Candidate substitutions in a minibinder against a CdiI immunity protein

The target is the CdiI immunity protein domain-containing protein from Candidatus Competibacteraceae, and the sequence used here may be one domain of it.

Target sequence: MTENQYPRLADFMGGWFHQDFDIEGETVAEVVAVFLNVTPLVEQEALRADIERFLAEHMHQLDDDFEAIFQPDVLPYALSGSTRAFLEEIRALLAPD

The binder is a minibinder of 63 residues, and it is the first "best design so far".

Starting binder sequence: PTPEELYRRREDLTASAHAAGDFELAIERARTIAEEFPDARPFFERVIEQLEIVLARQRARAQ

Computed backbone of the complex, before any changes:
């Protein structure tokens, strides 16, 4: 079992964008909207913090590092056009005030 | 420009095409990355495969 330095982001990718994700039927914004509705605020904030930390720590090798760490079945490029755009979109949706 | 700067520009162009809903262009830009950065080709072949599914959905909805 592999430990992940970004446990909330790993759980999010595995639970909400797993191999059975319907890339034809759901947008990132639709997935995040459901997540916000069913997830306690403290967990939403933890996910946002993991994303912020990943972006800061992996900015030079973002695609390679995201692939190596999370091994996503549905690729961020297909969802949002790049790994950076995917993470930034989710971060923005997680920070309503 | 450095190889990192070129990759970043290609990444940004692909994201912009995707945001505009121009998935044909996003695929073309992903192919350009695969050609310019051969070590990333297997990854971008997976990207293109999935973008083709997105494009097919767009086309089906337009009919």
């Amino acid at each position: 079992m592999t430990e992940n330095q970004y446990p909330r982001l790993a759980d999010f990718m595995g639970g909400w964008f797993h191999q059975d994700f319907d890339i034809e039927g759901e947008t990132v914004a639709e997935v995040v909207a459901v997540f916000l509705n069913v997830t306690p605020l403290v967990e939403q904030e933890a996910l946002r913090a993991d994303i912020e930390r990943f972006l800061a720590e992996h900015m030079h090798q973002l695609d390679d590092d995201f692939e190596a760490i999370f091994q996503p079945d549905v690729l961020p490029y297909a969802l949002s056009g790049s790994t950076r755009a995917f993470l930034e979109e989710i971060r923005a949706l997680l920070a309503p005030d | 420009p450095t190889p990192e700067e070129l990759y970043r520009r290609r990444e940004d162009l692909t994201a912009s095409a995707h945001a505009a809903g121009d998935f044909e262009l996003a695929i073309e830009r992903a192919r350009t990355i695969a050609e310019e950065f051969p070590d990333a080709r297997p990854f971008f072949e997976r990207v293109i495969e999935q973008l083709e599914i997105v494009l097919a959905r767009q086309r089906a909805r337009a009919q």

Every structure and every outcome described here is a model's prediction; nothing was measured in a laboratory.

Is this binder a worse binder after Glu11 to Leu than the best design so far is? Yes, it is predicted to bind far worse, so Glu11 stays. Glu11 sits on the binder's first helix, where it forms a salt bridge with the target's Arg84 and rests against Ser82, though it also lies near Asp63, which carries the same negative charge. With Leu11 the model no longer settles on a trustworthy arrangement of the two proteins, so there are no new contacts to read. A likely reason is that leucine, having neither charge nor polarity, can't replace the salt bridge in these polar surroundings.

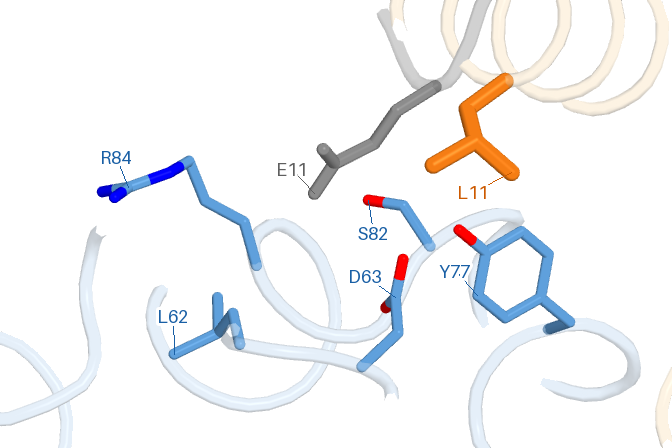
Close-up of Glu11 to Leu, with the old side chain in gray, the new one in orange, and target residues Leu62, Asp63, Tyr77, Ser82 and Arg84 in blue. In every panel, a dashed line is a polar contact in that particular model; the discussion ignores those that don't recur across predictions.

Does Tyr7 to Phe weaken the interaction between the binder and the target? Yes, it is predicted to weaken it greatly, and the candidate is set aside. Tyr7, one helical turn before Glu11, hydrogen-bonds to the target's Asp63 and lies against it. Phe7 keeps the aromatic ring but lacks the hydroxyl, and only grazes Asp63 and Tyr77. The binder's Glu11 picks up a hydrogen bond to Tyr77, which does not make up the difference. The lost hydrogen bond to a charged partner probably accounts for much of the drop.

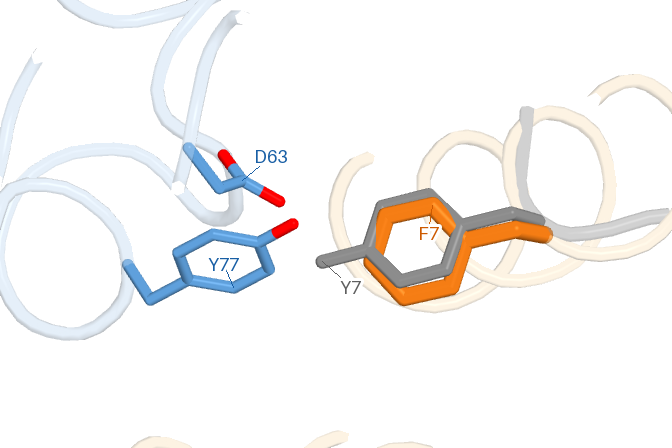
Close-up of Tyr7 to Phe, with target residues Asp63 and Tyr77.

Would the Val47 to Ile variant outcompete the best design so far for the target? No, plausibly it would lose, with a plain predicted drop, so Val47 remains. This residue is on the binder's third helix, against the target's Leu75 and Tyr77. Ile47 touches the same two residues, but contacts elsewhere disappear: the binder's Arg8 no longer lies along Arg84, and its Phe43 no longer reaches Leu75. The extra carbon may be slightly too bulky for a snug site, pushing its neighbors out of place.

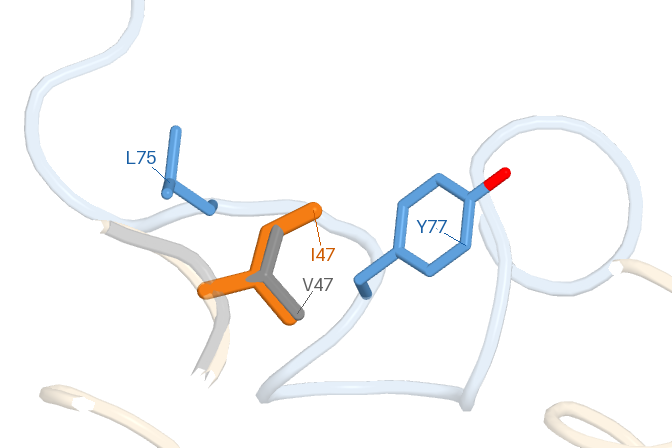
Close-up of Val47 to Ile, with target residues Leu75 and Tyr77.

Describe the change in predicted affinity resulting from Gln50 to Ser. Predicted affinity falls, plainly though not drastically, and Gln50 is kept. From the third helix, the Gln50 side chain hydrogen-bonds to the backbone of the target's Asp73 and Leu75 and also covers Val74 and Leu75. Ser50 makes only slight contact with Leu75 and Ala78. The binder's Phe43 and Val47 lose their hold on Leu75, and Leu51 loses Ala78. Serine is polar too, but it is probably too short to do glutamine's work here.

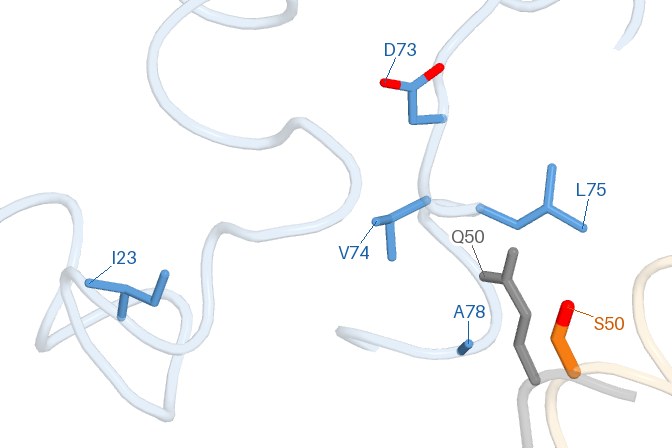
Close-up of Gln50 to Ser, with target residues Ile23, Asp73, Val74, Leu75 and Ala78.

Is the binder worse after Thr14 to Val than the best design so far? No, it is predicted to bind better, by a plain margin, and Val14 is carried forward. Position 14 is on the first helix, facing the target's Tyr77. Threonine rests against that ring, and so does valine, while the binder's Phe43 gives up its contact with Leu75. The list of contacts therefore doesn't show an obvious gain. One plausible reason is that valine, similar in size but without the hydroxyl, is better suited to an aromatic neighbor.

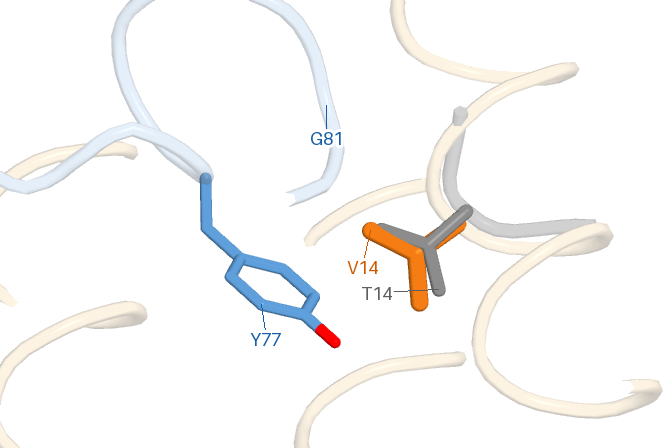
Close-up of Thr14 to Val, with target residues Tyr77 and Gly81.

With Val14 in place, does Tyr7 to His weaken the interaction between the binder and the target? Yes, the model expects a plainly weaker interaction, and Tyr7 stays. As before, Tyr7 hydrogen-bonds to the target's Asp63 and lies against it. His7 is also an aromatic ring, and a polar one, yet it does little more than brush Asp63, and the hydrogen bond is gone. Polarity alone seems not to be enough; the smaller histidine may simply not engage Asp63 as tyrosine does.

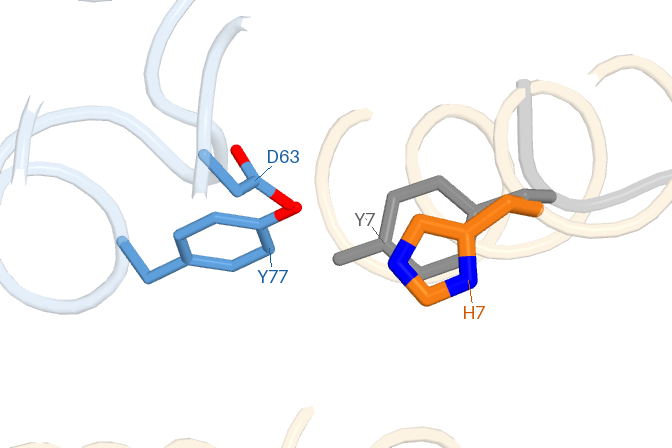
Close-up of Tyr7 to His, with target residues Asp63 and Tyr77.

Would the Arg8 to Glu variant outcompete the best design so far for the target? No, plausibly it would lose, by a plain predicted margin, and Arg8 is retained. Arg8, on the first helix, lies along the target's Arg84 even though both are positively charged. On paper, a negative side chain should suit that neighbor better. In the model, however, Glu8 only skims Met59 and Arg84 and forms no salt bridge. The loss of close contact fits the result, but the contacts do not fully explain why the apparent charge repair fails.

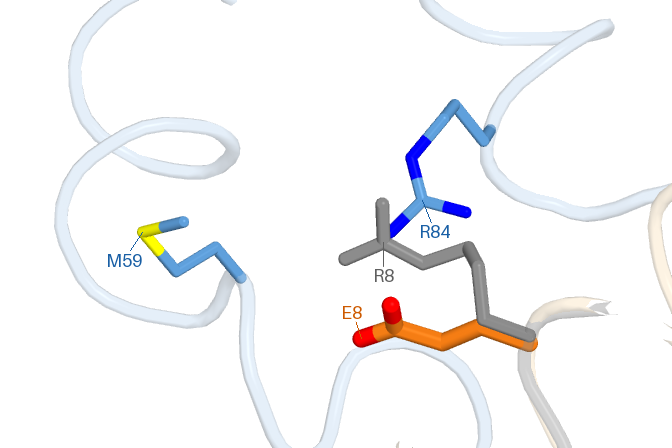
Close-up of Arg8 to Glu, with target residues Met59 and Arg84.

Describe the change in predicted affinity resulting from Gln50 to Met. Predicted affinity falls steeply, and Gln50 holds its place. Gln50 still hydrogen-bonds through its side chain to the backbone of the target's Asp73 and Leu75. Met50 is of similar length and covers Leu75 and Ala78, but it makes neither hydrogen bond. Farther along the third helix, the binder's Ile53 loses Ile23 and Arg57 loses its hydrogen bond to the backbone of Glu24. Methionine's nonpolar side chain probably can't satisfy the exposed polar backbone that glutamine serves.

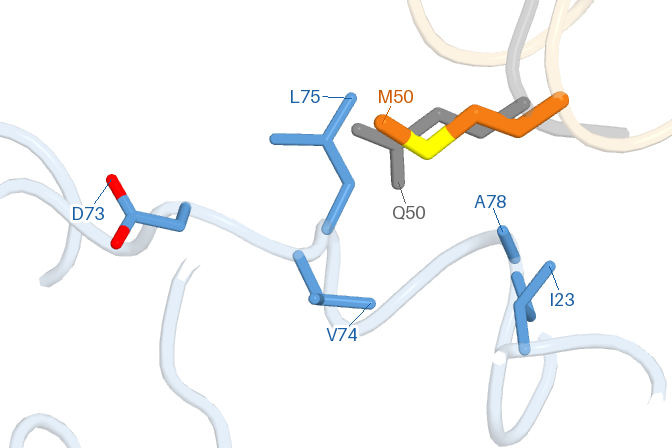
Close-up of Gln50 to Met, with target residues Ile23, Asp73, Val74, Leu75 and Ala78.

Is this binder a worse binder after Arg8 to Trp than the best design so far is? Yes, it is predicted to be far worse, so Arg8 remains. Arginine here lies against the target's Arg84, like charge beside like charge. Trp8 removes that mismatch and sits against both Met59 and Arg84, which looks like more contact rather than less. The contacts therefore don't explain the large drop. They do show that added surface contact need not mean a better predicted binder.

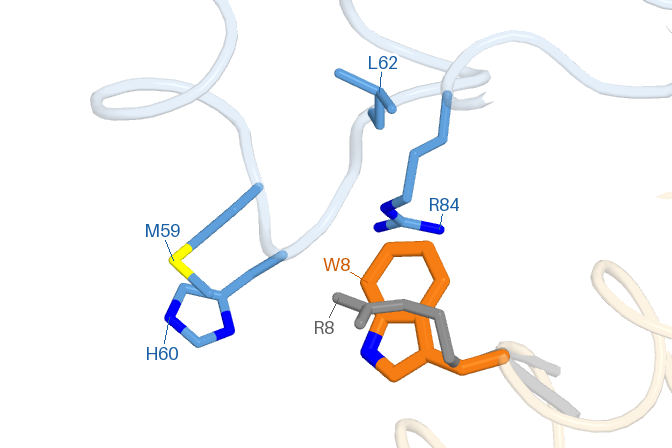
Close-up of Arg8 to Trp, with target residues Met59, His60, Leu62 and Arg84.

Does Ile53 to Glu weaken the interaction between the binder and the target? No, the interaction is predicted to be essentially unaffected, and with no gain to justify the change, Ile53 is kept. Ile53, on the third helix, rests against the target's Ile23 and Glu24. Glu53 hardly meets either of them, and it brings a negative charge toward Glu24. Elsewhere the binder's His18 gains contact with Ala78, which may offset some of the loss. The isoleucine's contacts appear to contribute little to the prediction.

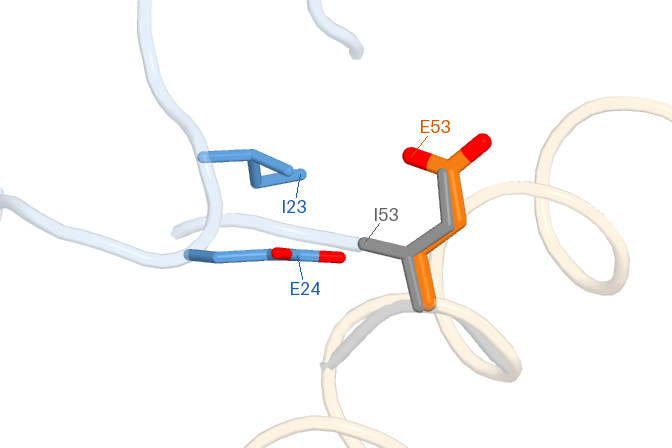
Close-up of Ile53 to Glu, with target residues Ile23 and Glu24.

Would the Phe43 to Asn variant outcompete the best design so far for the target? No, plausibly it would lose heavily, and Phe43 stays. This phenylalanine, on the third helix, lies against the target's Asp63, Glu67 and Tyr77. With Asn43 the model can't commit to how the partners fit together, so the replacement's contacts can't be described. Asparagine is smaller and polar, and probably can't supply the broad nonpolar surface that the aromatic ring offers, notably to Tyr77.

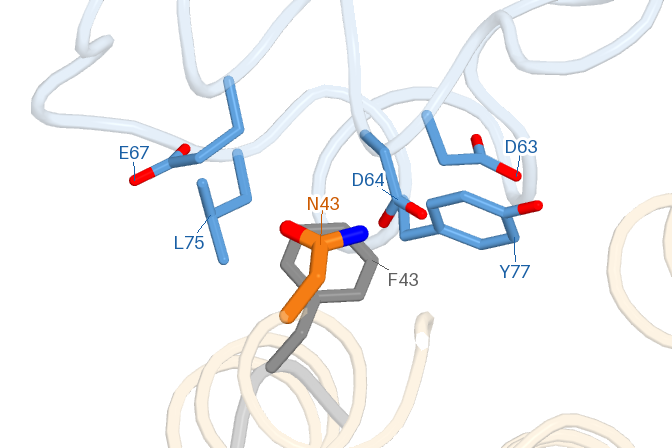
Close-up of Phe43 to Asn, with target residues Asp63, Asp64, Glu67, Leu75 and Tyr77.

Describe the change in predicted affinity resulting from Val47 to Phe. Predicted affinity falls sharply, and Val47 is retained. Valine touches the target's Leu75 and Tyr77 from the middle of the third helix's contact surface. Phe47 is just as nonpolar but much larger, and the model offers no dependable placement of the complex. Size is the likely problem, in keeping with the smaller loss predicted for isoleucine at this position.

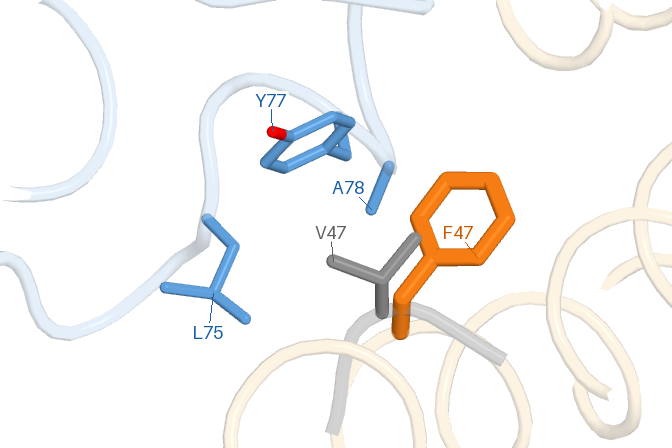
Close-up of Val47 to Phe, with target residues Leu75, Tyr77 and Ala78.

Is the binder worse after Phe44 to His than the best design so far? Yes, it is predicted to bind far worse, and Phe44 is kept. Phe44 neighbors Phe43 on the third helix and lies against the target's Tyr77. Once His44 replaces it, the predicted arrangement becomes too uncertain to interpret. Histidine keeps a ring, but a smaller and more polar one, which is probably a poorer partner for this aromatic contact.

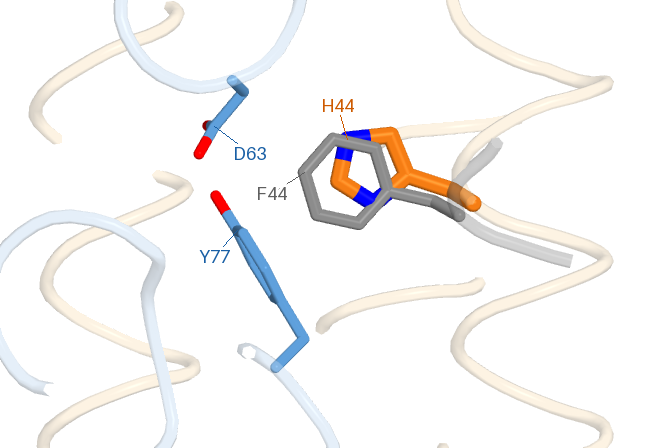
Close-up of Phe44 to His, with target residues Asp63 and Tyr77.

Does Glu11 to Ser weaken the interaction between the binder and the target? No, the interaction is predicted to tighten, by a plain margin, and Ser11 joins Val14 in the best design so far. Glu11 has its salt bridge with the target's Arg84 and its contact with Ser82, but also a like charge nearby in Asp63. Ser11 gives up the salt bridge and hydrogen-bonds to Tyr77 instead, while the binder's Ile53 loses Ile23. A small, uncharged, polar residue may suit this spot because it avoids the repulsion from Asp63 and still has a polar partner.

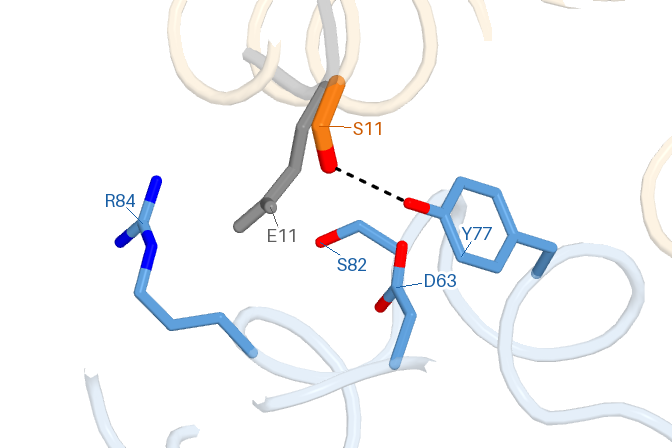
Close-up of Glu11 to Ser, with target residues Asp63, Tyr77, Ser82 and Arg84.

Would the Arg57 to Leu variant outcompete the best design so far for the target? Plausibly not; the two look evenly matched in the prediction, and Arg57 is left in place. Arg57, toward the end of the third helix, hydrogen-bonds through its side chain to the backbone of the target's Glu24 and lies against that residue. Leu57 keeps the contact but not the hydrogen bond. That bond seems to add little here, perhaps because the remaining contact is enough.

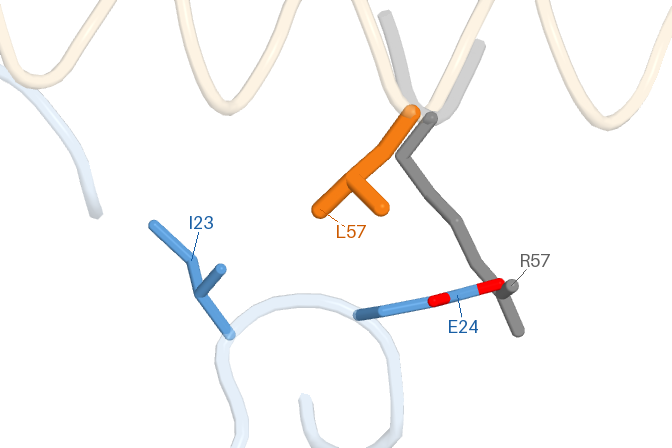
Close-up of Arg57 to Leu, with target residues Ile23 and Glu24.

Describe the change in predicted affinity resulting from Glu4 to Asp. Predicted affinity holds steady, and Glu4 is kept. Near the start of the first helix, Glu4 hydrogen-bonds to the target's His60 and lies against it. Asp4 has the same charge on a shorter side chain; it loses His60 and just meets Gln61. The binder's Arg46 also loses its hydrogen bond to the backbone of Pro72. These losses would suggest a decline, so the contacts do not explain the even result.

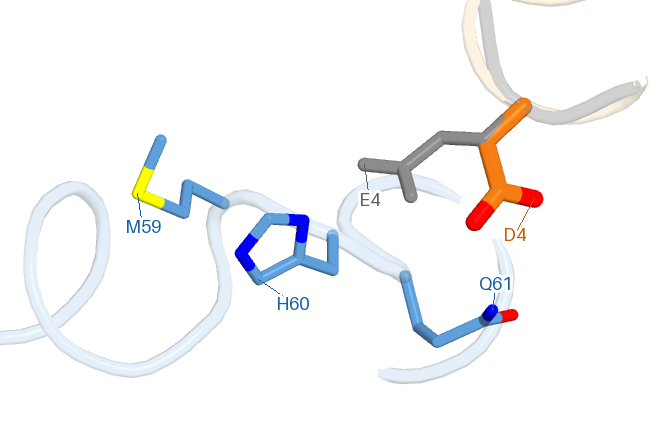
Close-up of Glu4 to Asp, with target residues Met59, His60 and Gln61.

Is this binder a worse binder after Ser11 to Lys than the best design so far is? Yes, it is predicted to be far worse, and Ser11 stays. Ser11 hydrogen-bonds to the target's Tyr77. Lys11 forms a salt bridge with Asp63 and lies against Tyr77, and the binder's Phe43, Gln50 and Ile53 gain contacts with Leu75, Ala78 and Ile23. At the same time, Tyr7 loses its hydrogen bond to Asp63, and Glu4 loses His60 altogether. Lysine may be competing with Tyr7 for Asp63, a poor trade despite the attractive charge pairing.

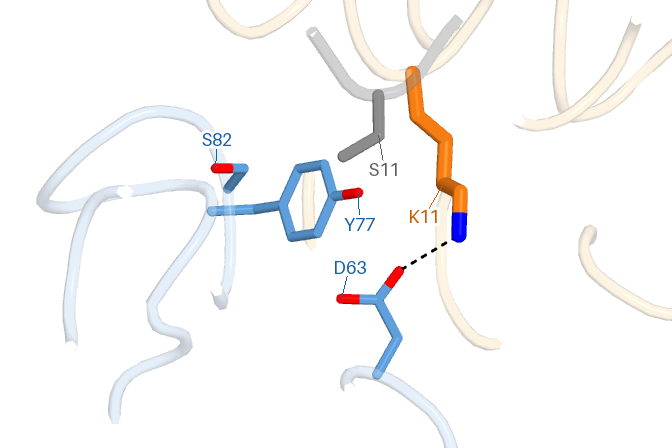
Close-up of Ser11 to Lys, with target residues Asp63, Tyr77 and Ser82.

The overall best design is therefore the starting binder with two substitutions, Thr14 to Val and Glu11 to Ser. It is predicted to bind far better than the starting design.

Best binder sequence: PTPEELYRRRSDLVASAHAAGDFELAIERARTIAEEFPDARPFFERVIEQLEIVLARQRARAQ

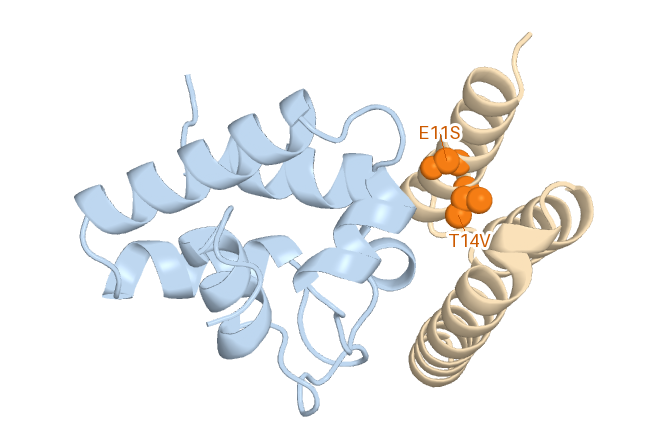
The whole complex, with the target in pale blue, the binder in pale orange, and the side chains that differ from the starting design shown as orange spheres.

What does this target want from a binder? The predictions favor two helices gathered around the target's Tyr77, with polar contacts around the edges. On the third helix, positions 43 and 44 favor phenylalanine; the one polar replacement tried at each is predicted to be very costly. Position 47 favors a nonpolar side chain no larger than valine, since isoleucine loses ground and phenylalanine loses much more. Position 50 favors glutamine, long enough and polar enough to hydrogen-bond to the backbone at Asp73 and Leu75; serine and methionine each lack one of those qualities.

On the first helix, position 7 favors tyrosine, whose hydrogen bond to Asp63 neither phenylalanine nor histidine preserves. Position 14 favors valine over threonine against Tyr77. Position 11 favors small, polar and uncharged serine: glutamate is workable but weaker, while leucine and lysine are predicted to do badly. Position 8 favors arginine over glutamate or tryptophan, for reasons the contacts leave unclear.

Positions 4, 53 and 57 tolerate the single change tried at each, so they look like freer ground, though other replacements might behave differently. The binder's Ala15, His18 and Arg46 also make polar contacts with the target, but no substitution tests them. Above all, the predictions warn against bulk at position 47, against losing the polar contacts of Tyr7 and Gln50, and against judging a substitution by its own new contacts alone: Lys11 gains a salt bridge and Trp8 gains surface contact, yet both are predicted to bind far worse.